# Reading an acidic surface: an antibody against a putative dehydratase

The target is a putative pterin-4-alpha-carbinolamine dehydratase from Vulcanisaeta; the sequence shown may be one domain of it. The binder is an antibody Fv, a heavy and a light variable domain, and residues are numbered sequentially along each chain as shown.

Target sequence: MPLTREEVIKSLPQGWRLEGNYIVRELEFKEFMDCINFINELAQIAEAEEHHPDMIITWKHLTLRLTTHDEGGITQLDIEMARKINELISRWQGKIQSQK

Starting binder: VH: EVQLVESGGGLVQPGGSLRLSCAASGFTSSYRMVHWVRQSPGKGLEWVARIKEKSEYTRYADSVKGRFTISADTSKNTAYLQMNSLRAEDTAIYYCSRNNRNSLTLFQYWGQGTLVTVSS VL: DIQMTQSPILLSASVGDRVTITCRASQDILSEVAWYQQRTNGSPRLLIYSASSLQSGVPSRFSGSRSGTDFTLTISSLQPEDIADYYCQQYYTVLFTFGAGTKVEIK

Here is the predicted structure of the unmutated complex.
Amino acid sequence: MPLTREEVIKSLPQGWRLEGNYIVRELEFKEFMDCINFINELAQIAEAEEHHPDMIITWKHLTLRLTTHDEGGITQLDIEMARKINELISRWQGKIQSQK
Amino acid sequence: EVQLVESGGGLVQPGGSLRLSCAASGFTSSYRMVHWVRQSPGKGLEWVARIKEKSEYTRYADSVKGRFTISADTSKNTAYLQMNSLRAEDTAIYYCSRNNRNSLTLFQYWGQGTLVTVSS
Amino acid sequence: DIQMTQSPILLSASVGDRVTITCRASQDILSEVAWYQQRTNGSPRLLIYSASSLQSGVPSRFSGSRSGTDFTLTISSLQPEDIADYYCQQYYTVLFTFGAGTKVEIK
Repeated sequence: MPLTREEVIKSLPQGWRLEGNYIVRELEFKEFMDCINFINELAQIAEAEEHHPDMIITWKHLTLRLTTHDEGGITQLDIEMARKINELISRWQGKIQSQK
Repeated sequence: EVQLVESGGGLVQPGGSLRLSCAASGFTSSYRMVHWVRQSPGKGLEWVARIKEKSEYTRYADSVKGRFTISADTSKNTAYLQMNSLRAEDTAIYYCSRNNRNSLTLFQYWGQGTLVTVSS
Repeated sequence: DIQMTQSPILLSASVGDRVTITCRASQDILSEVAWYQQRTNGSPRLLIYSASSLQSGVPSRFSGSRSGTDFTLTISSLQPEDIADYYCQQYYTVLFTFGAGTKVEIK
């Protein structure tokens, strides 16, 4: 069920990178509360889909990491969730630093 | 071919109980999510409950919380809806809906439905 | 709760017509909308997901689009087998909600 490394690389959404058994996206927000508010909206989506990224916050920097734990690797669910997160990111562009 | 077959509907008095079953066949992989959705005589669609197969995480609509219990038996490829303390407003056609393990689409496959009538 | 306001309630059209059904969400829900067809005595069938993605096996005359909180299902050339009820549904939150439905008939 997990995708091969080649399959992940071919399907990787814009802005995400492969790191071991995870696909990873990093964001920096203009303000800390913008980051928190983004996380709250992301949480709604993750709950509706029953598929949750790791969310690591350092002040206004957010690291998102996706894997499918019960499959032991990256699956199509992770790729699809990453695309959905990218859609959310596009709505938050005014609150995100344009660097990196 | 994917098939979902609901069973267990019928006529029941208020305060009674029924157990619905949803048997699945023809899936190329195990399901990820199972939902129950009901449609009342006025053709209103209402989501009722869901379960994620592997985690046993469940969610319920406020209208049924505490009265209905969703469960799954993966060895039989079957999901259940235990309905207790039934009320007249629970009268509906009950559908199960499933999605494949590889899909986030929530209501991808639907069964034919089973009628539950709650009446004195 | 997120309300999905669907219009029209009834749509009469001729075979070959372009048919448009609209749902308006009560808040921003990104593209988390699906469209279903339900023929008389049938079960709902998924047509469109993620606002504009066509489900496998659905004829290409069906399409979906989004403008802000307005979502549209379009049938480019209505066929007799398209007589059915159509429903939109949001899945942005765990409390999934459906539009009230649109009955499409041939005049």

The site is mostly helical and rich in acid. Target Glu47, Glu49, Glu50, Asp70, Glu71, Glu80 and Glu87 dominate it, with basic Lys84 and Arg91 towards the light chain and small greasy patches at Ile45, Leu77 and Leu88. The starting heavy chain meets the acids largely with arginines, while the light chain mixes polar and greasy contacts.

Structures and rankings alike are computed from models of the two partners together, not measured, so whether any design really binds is unknown.

## 1. Heavy Arg50 and Leu104, light Val94

Q: What follows from heavy Arg50 to His in CDR-H2, heavy Leu104 to Phe in CDR-H3 and light Val94 to Ile in CDR-L3?

A: The modelled interface deteriorates, and the start remains the best design so far. Arg50 pairs with target Glu50 and its side chain hydrogen-bonds to the backbone of Glu47 and Ala48; His50 holds no steady contact. Phe104 keeps its packing on Leu77 and Glu80 but trades Glu49 for Gln76 and drops a backbone hydrogen bond to Glu80. Ile94 packs more firmly on Glu47 and Ala48. A likely reason is that histidine is shorter and less reliably charged than arginine, though three mutations arrive together.

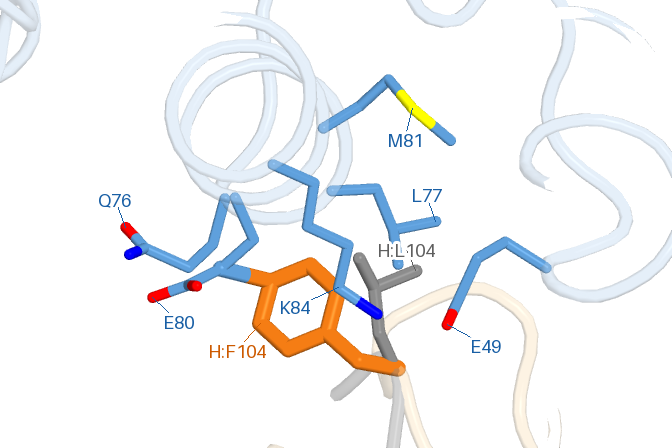
Heavy Leu104 to Phe near target Glu49, Gln76, Leu77, Glu80, Met81 and Lys84, with the old side chain gray, the new one orange and the target's residues blue. Each close-up shows one of several predicted models, with close polar atoms joined by dashes; the description keeps to bonds found in a majority of the models.

## 2. Heavy Leu106, light Leu30 and Ser31

Q: How does the site respond to heavy Leu106 to Arg in CDR-H3, with light Leu30 to Phe and Ser31 to Arg in CDR-L1?

A: This variant ranks far worse than the best design so far, which stays in place. In that design, Leu30 packs on target Glu87, Leu88 and Arg91, Ser31 hydrogen-bonds to Glu87 through both backbone and side chain, and Leu106 makes only slight contact. The model finds no reliable placement for the variant, so its new contacts cannot be read. Two added positive charges might seem welcome near so much acid, so charge alone does not explain the result.

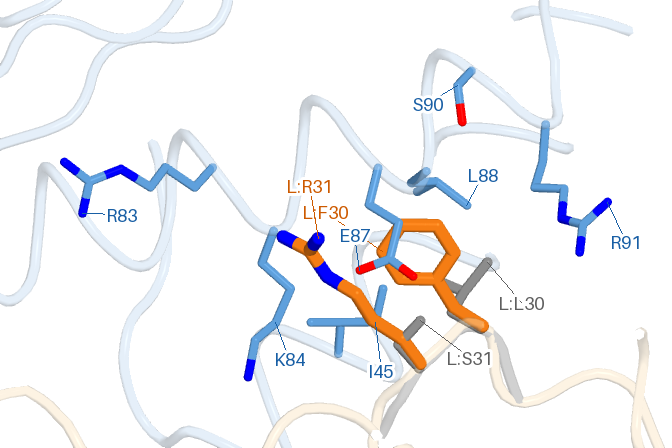
Light Leu30 to Phe and Ser31 to Arg, with the variant laid onto the earlier design's pose, near target Ile45, Arg83, Lys84, Glu87, Leu88, Ser90 and Arg91.

## 3. Heavy Arg32 and Ser103

Q: What do heavy Arg32 to Pro in CDR-H1 and heavy Ser103 to Tyr in CDR-H3 do together?

A: They make the modelled interface deteriorate badly, and the best design so far is unchanged. Arg32 hydrogen-bonds to the backbone of target Glu49 and packs on Leu77, whereas Ser103 only grazes Leu77 and Glu80. Proline has neither charge nor a polar side chain to replace the arginine, which probably matters. The variant's pose is too uncertain to show what Tyr103 contributes.

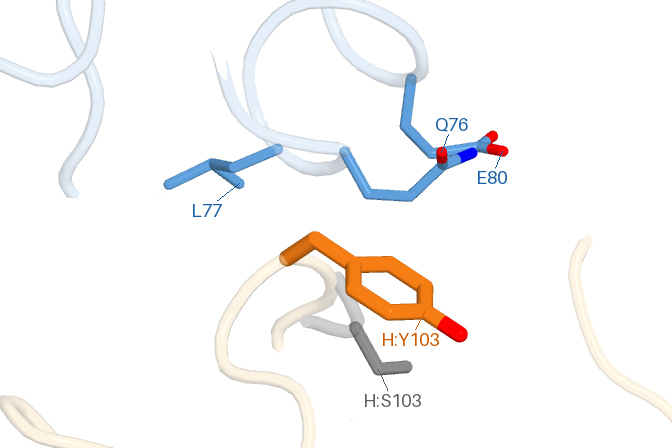
Heavy Ser103 to Tyr near target Gln76, Leu77 and Glu80.

## 4. Light Ser53 and Val94

Q: What changes with light Ser53 to Arg in CDR-L2 and light Val94 to Ile in CDR-L3?

A: The variant ranks better and becomes the best design so far. Ser53 has no steady partner; Arg53 forms a salt bridge with target Glu80, although it also sits near the like charge of Arg83. Ile94, like Val94, only skims Glu47 and Ala48. Elsewhere, heavy Arg32 gains a salt bridge with Glu49, heavy Asn102 gains packing and a hydrogen bond at Glu71, and heavy Leu104 stops packing on Glu49. Added positive charge beside acid may help, but the gains are spread too widely to credit one mutation.

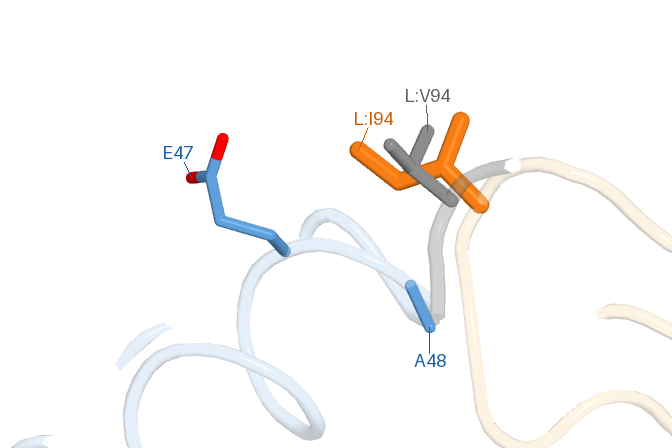
Light Val94 to Ile near target Glu47 and Ala48.

## 5. Heavy Thr105 and light Thr93

Q: Can the interface accommodate heavy Thr105 to Gly in CDR-H3 and light Thr93 to Ile in CDR-L3?

A: It ranks far worse, so the design from trial 4 is kept. Thr105 hydrogen-bonds to target Glu49 with both its backbone and its side chain, while Thr93 makes only passing contact with Ala48. Glycine has no side chain to offer the second of those bonds, a plausible part of the loss. The variant has no dependable pose, so the share due to Ile93 stays unknown.

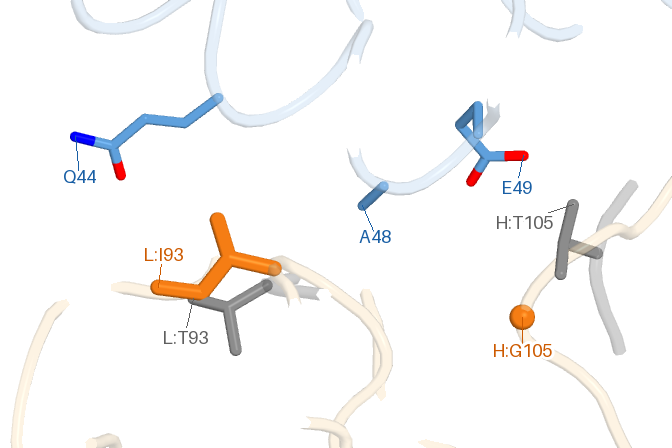
Light Thr93 to Ile and heavy Thr105 to Gly near target Gln44, Ala48 and Glu49.

## 6. Light Ser31 and Thr93

Q: What comes of light Ser31 to His in CDR-L1 and light Thr93 to Tyr in CDR-L3?

A: The modelled interface deteriorates, and the best design so far stands. His31 still hydrogen-bonds to target Glu87 and packs on it, but the backbone bond made at Ser31 disappears. Tyr93 gains packing on Gln44. Heavy Lys52, Leu104 and Thr105 also pick up contacts, yet heavy Arg32 loses its salt bridge with Glu49 and heavy Asn102 loses Glu71. Perhaps the bulkier side chains cost more in lost polar contacts than they return in packing.

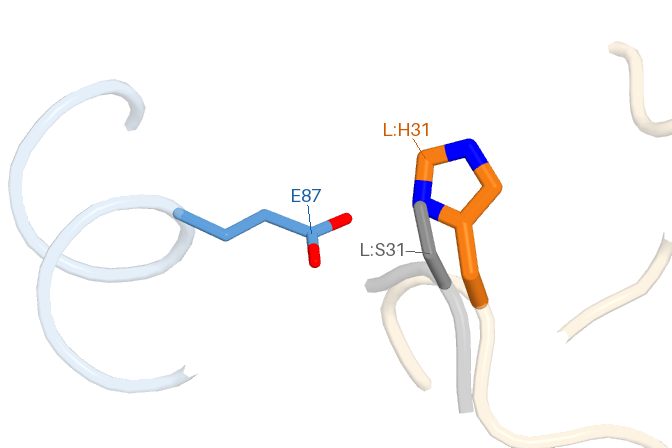
Light Ser31 to His near target Glu87.

## 7. Heavy Arg50 and light Tyr92

Q: Is a lysine equivalent at heavy Arg50 (CDR-H2) and light Tyr92 (CDR-L3), when Arg50 to Lys and Tyr92 to Lys are made together?

A: The pair ranks worse, leaving the best design so far as it was. The binder also shifts to a different pose. Arg50, which pairs with target Glu50 and hydrogen-bonds to the backbone of Glu47 and Ala48, gives way to a Lys50 that pairs with Asp70 instead. Tyr92 packs on Ile45 and hydrogen-bonds to Glu41 and Arg91; Lys92 merely approaches Asp70. Lysine keeps arginine's charge but has fewer hydrogen-bonding groups, and it lacks tyrosine's aromatic ring, which may explain the loss.

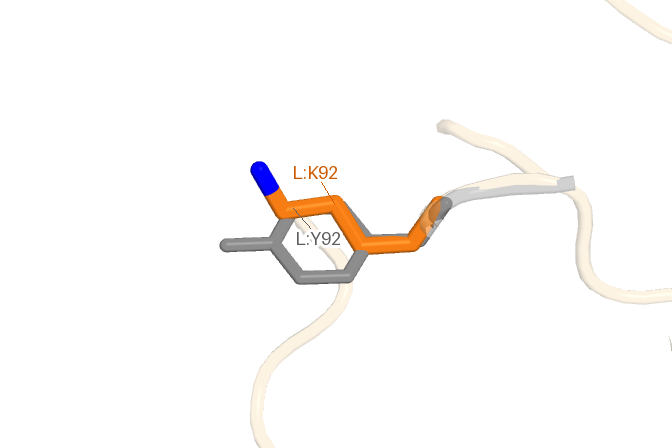
Light Tyr92 to Lys, with the old binder laid onto the new pose and no target residue close enough to be drawn.

## 8. Heavy Arg32 and Ser103

Q: What if heavy Arg32 to Asp in CDR-H1 reverses a charge while heavy Ser103 to Leu in CDR-H3 adds a greasy side chain?

A: The modelled interface deteriorates sharply, and nothing is carried forward. Arg32 forms a salt bridge with target Glu49, hydrogen-bonds to that residue's backbone and packs on Leu77; Ser103 barely reaches Leu77. An aspartate here would probably be repelled by the surrounding acids. The model gives no trustworthy pose, so the effect of Leu103 cannot be separated.

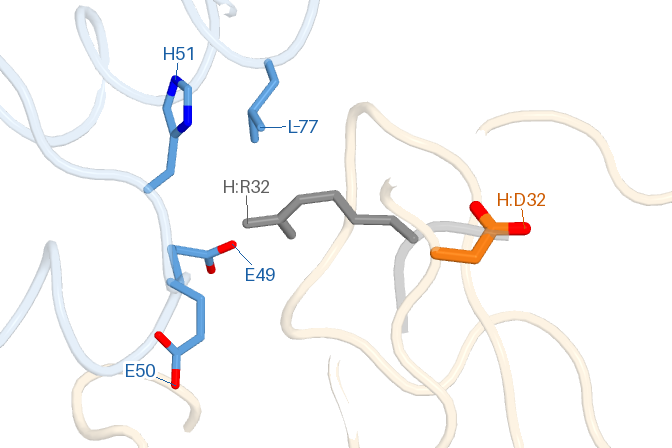
Heavy Arg32 to Asp, with the variant laid onto the earlier design's pose, near target Glu49, Glu50, His51 and Leu77.

## 9. Heavy Leu104 and Thr105, light Glu32

Q: Where do heavy Leu104 to Arg and Thr105 to Ser in CDR-H3, with light Glu32 to Gln in CDR-L1, take the design?

A: The trio ranks better and is now the best design so far. Leu104 packs only on target Glu80; Arg104 packs on Glu49 and Leu77, adds a backbone hydrogen bond to Glu49 and reaches the backbone of Glu50 with its side chain. Ser105 keeps a side-chain bond to Glu49 and gains one to the backbone of Ala48. Gln32 gives up a salt bridge with Lys84 but still packs there, and no longer sets a negative charge near Glu49 and Glu87. Heavy Ser103 gains a bond to Glu49, while heavy Arg32 loses its contacts with Glu49 and Leu77. Replacing grease and negative charge with positive and neutral polar groups plausibly suits this acidic site.

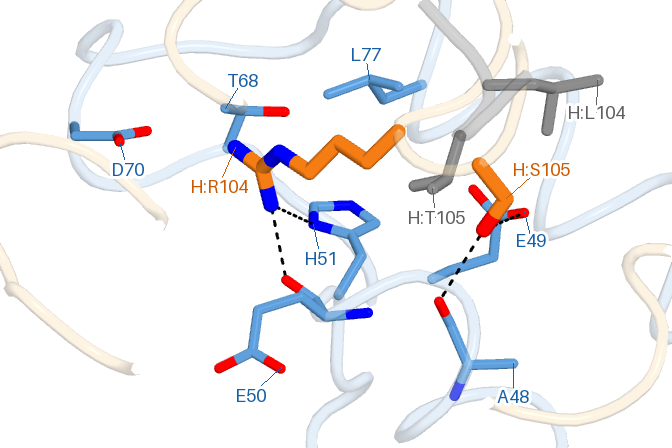
Heavy Leu104 to Arg and Thr105 to Ser near target Ala48, Glu49, Glu50, His51, Thr68, Asp70 and Leu77.

## 10. Light Tyr91 and Thr93

Q: What is the effect of light Tyr91 to Ser and light Thr93 to Arg, both in CDR-L3?

A: The modelled interface improves, and this variant becomes the best design so far. Residue 91 touches target Ala48 and Glu49 only lightly before and after. Thr93 scarcely meets Ala48, whereas Arg93 packs on Gln44. Light Phe96 gains packing on Ala48, and heavy Ser105 loses its bond to that residue's backbone. The longer, polar arginine may simply reach more of the surface, but the two mutations are not tested apart.

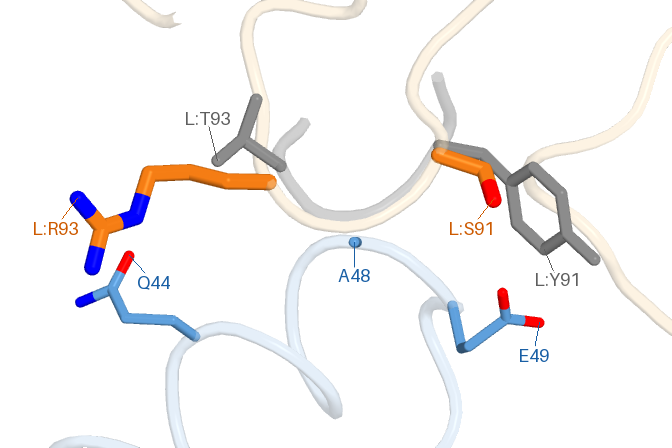
Light Tyr91 to Ser and Thr93 to Arg near target Gln44, Ala48 and Glu49.

## 11. Heavy Tyr57 and Arg101

Q: How much rests on heavy Tyr57 and Arg101, when Tyr57 to Thr in CDR-H2 and Arg101 to Glu in CDR-H3 are made?

A: The variant ranks about level, so the design from trial 10 is retained. Thr57 packs on target Glu50 just as Tyr57 does. Arg101 only brushes Gln76 and Leu77; Glu101 packs on Gln76 and shares a backbone hydrogen bond with Leu77. Heavy Ser29 loses its bond to Glu71, so small gains and losses may cancel.

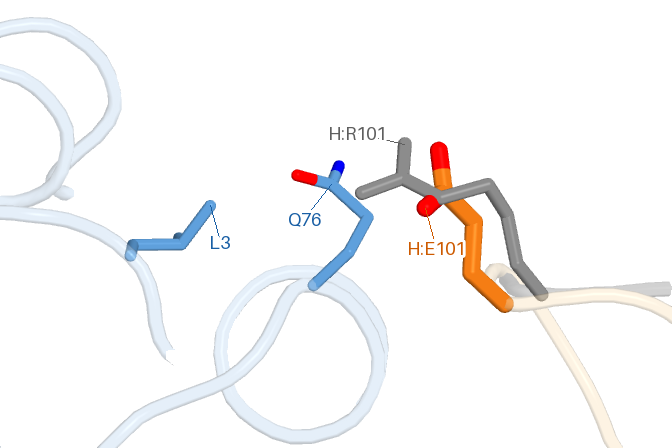
Heavy Arg101 to Glu near target Leu3 and Gln76.

## 12. Heavy Arg101 and Leu106

Q: And heavy Arg101 to Glu again, now with heavy Leu106 to Ile, both in CDR-H3?

A: The modelled interface is essentially unchanged, and the best design so far stays. Residue 101 brushes target Gln76 and Leu77 either way, and residue 106 has no steady contact in either form. Elsewhere, heavy Arg32 loses a salt bridge with Asp70, heavy Ser29 its bond to Glu71 and light Leu30 its packing on Arg91, while heavy Lys52 packs on Glu50 and light Tyr92 bonds to Arg91. Mutations at such lightly engaged positions would be expected to matter little.

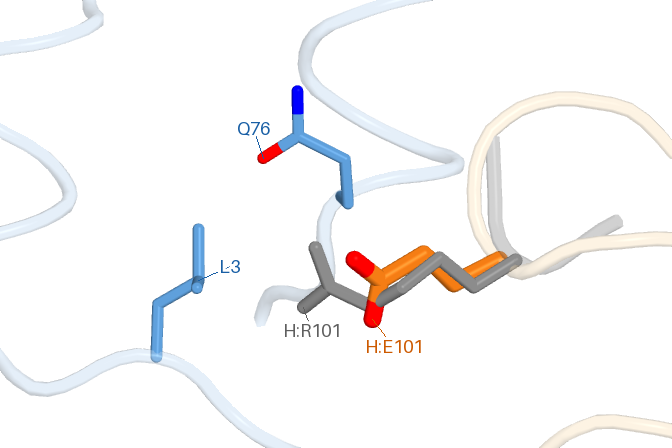
Heavy Arg101 to Glu near target Leu3 and Gln76, in the variant that also carries Leu106 to Ile.

## 13. Heavy Arg104, light Ser31 and Tyr92

Q: Can greasy side chains serve at three polar positions: heavy Arg104 to Ile in CDR-H3, light Ser31 to Leu in CDR-L1 and light Tyr92 to Met in CDR-L3?

A: The variant ranks far worse, and the best design so far is untouched. Ile104 keeps the backbone bond to target Glu49 and packs well, but loses the side-chain bond to the backbone of Glu50. Leu31 packs on Glu87 without either of serine's hydrogen bonds to it. Met92 still packs on Ile45 but gives up Glu41. Heavy Ser29 and light Asp28 also lose contacts, with Glu71 and Arg91 respectively. Packing largely survives while polar contacts vanish, which is probably the heart of the loss.

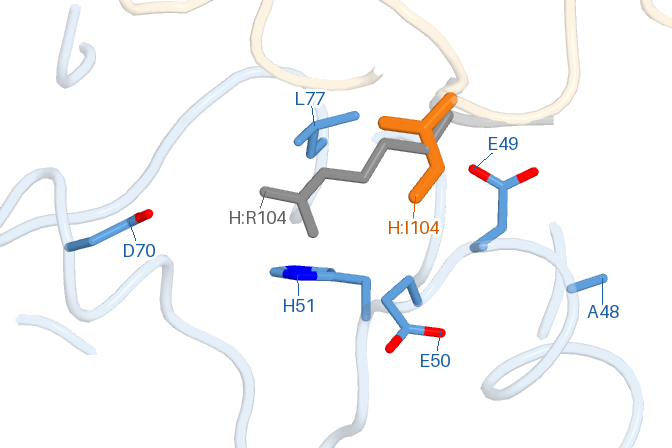
Heavy Arg104 to Ile near target Ala48, Glu49, Glu50, His51, Asp70 and Leu77.

## 14. Heavy Tyr31 and Tyr57

Q: Do two heavy-chain tyrosines earn their place, when Tyr31 to Gly in CDR-H1 and Tyr57 to Thr in CDR-H2 remove both rings?

A: The result ranks on a par with the best design so far, which is kept. Residue 31 has no steady contact before or after, and Thr57 still packs on target Glu50. Heavy Lys52 and Lys54 gain contacts at Glu50 and Asp70, while heavy Ser29 loses Glu71. Neither aromatic ring appears essential here.

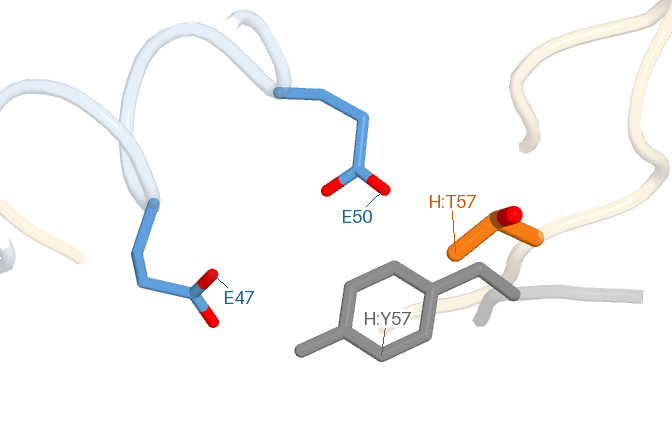
Heavy Tyr57 to Thr near target Glu47 and Glu50.

## 15. Heavy Ser29 and Ser103, light Arg53

Q: What is the combined effect of heavy Ser29 to His in CDR-H1, heavy Ser103 to Gly in CDR-H3 and light Arg53 to Gln in CDR-L2?

A: There is no clear change in the modelled interface, so the best design so far remains. His29 only grazes target Glu71, where Ser29 hydrogen-bonds; Gly103 loses the bond to Glu49; Gln53 loses the salt bridge with Glu80, but also the nearby like charge of Arg83. Heavy Asn102 stops packing on Glu80 too. The listed contacts do not explain why so many losses leave the ranking level; perhaps each is worth little.

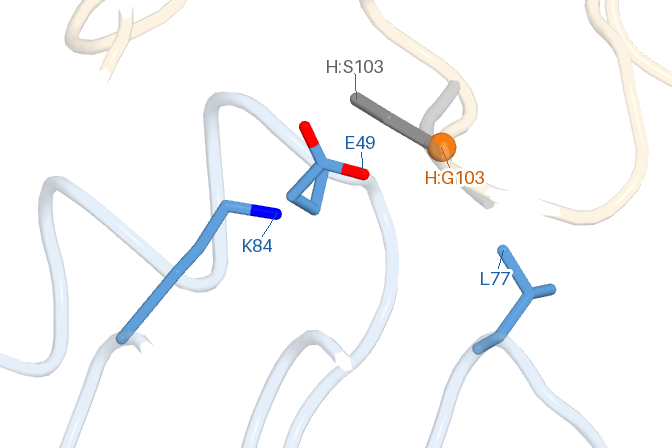
Heavy Ser103 to Gly near target Glu49, Leu77 and Lys84.

## The final design

The design from trial 10 is the overall best, and it ranks far better than the start. It carries the mutations of trials 4, 9 and 10.

Final binder: VH: EVQLVESGGGLVQPGGSLRLSCAASGFTSSYRMVHWVRQSPGKGLEWVARIKEKSEYTRYADSVKGRFTISADTSKNTAYLQMNSLRAEDTAIYYCSRNNRNSRSLFQYWGQGTLVTVSS VL: DIQMTQSPILLSASVGDRVTITCRASQDILSQVAWYQQRTNGSPRLLIYSASRLQSGVPSRFSGSRSGTDFTLTISSLQPEDIADYYCQQSYRILFTFGAGTKVEIK

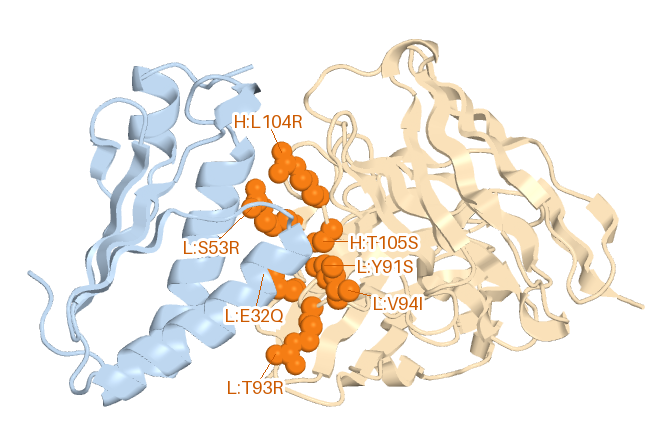
The whole final complex, with the target pale blue, the binder pale orange and the side chains that differ from the start shown as orange spheres.

## What this target wants from a binder

The predictions favor a positively charged heavy chain with good hydrogen-bonding reach. Heavy 50 favors arginine, which serves target Glu50 and the backbone of Glu47 and Ala48; His and Lys both rank worse, though each in company. Heavy 32 also favors arginine, since Pro and Asp rank far worse, but Ser103 changes alongside both times. At heavy 104, arginine belongs to an improving trio, whereas Phe and Ile appear in variants that rank worse. Heavy 105 favors a small hydroxyl side chain facing Glu49; Thr and Ser both serve, and Gly sits in a failing pair.

On the light chain, Ser31 is the choice to keep against Glu87, as Arg, His and Leu all come with losses. Tyr92 combines packing on Ile45 with a bond to Glu41, and neither Lys nor Met supplies both. Leu30 packs at Glu87, Leu88 and Arg91, and its one replacement, Phe, is in a failing variant. Arg93 arrives with an improvement, shared with Ser91.

Heavy 31, 57 and 101 look tolerant, as does swapping Leu106 for Ile. Arg53 accompanies a gain, yet its later loss, among other mutations, costs nothing clear. What to avoid is trading polar contacts for grease at heavy 104, light 31 and light 92, or placing an acid at heavy 32. A negative charge is not barred everywhere, since Glu101 is tolerated twice.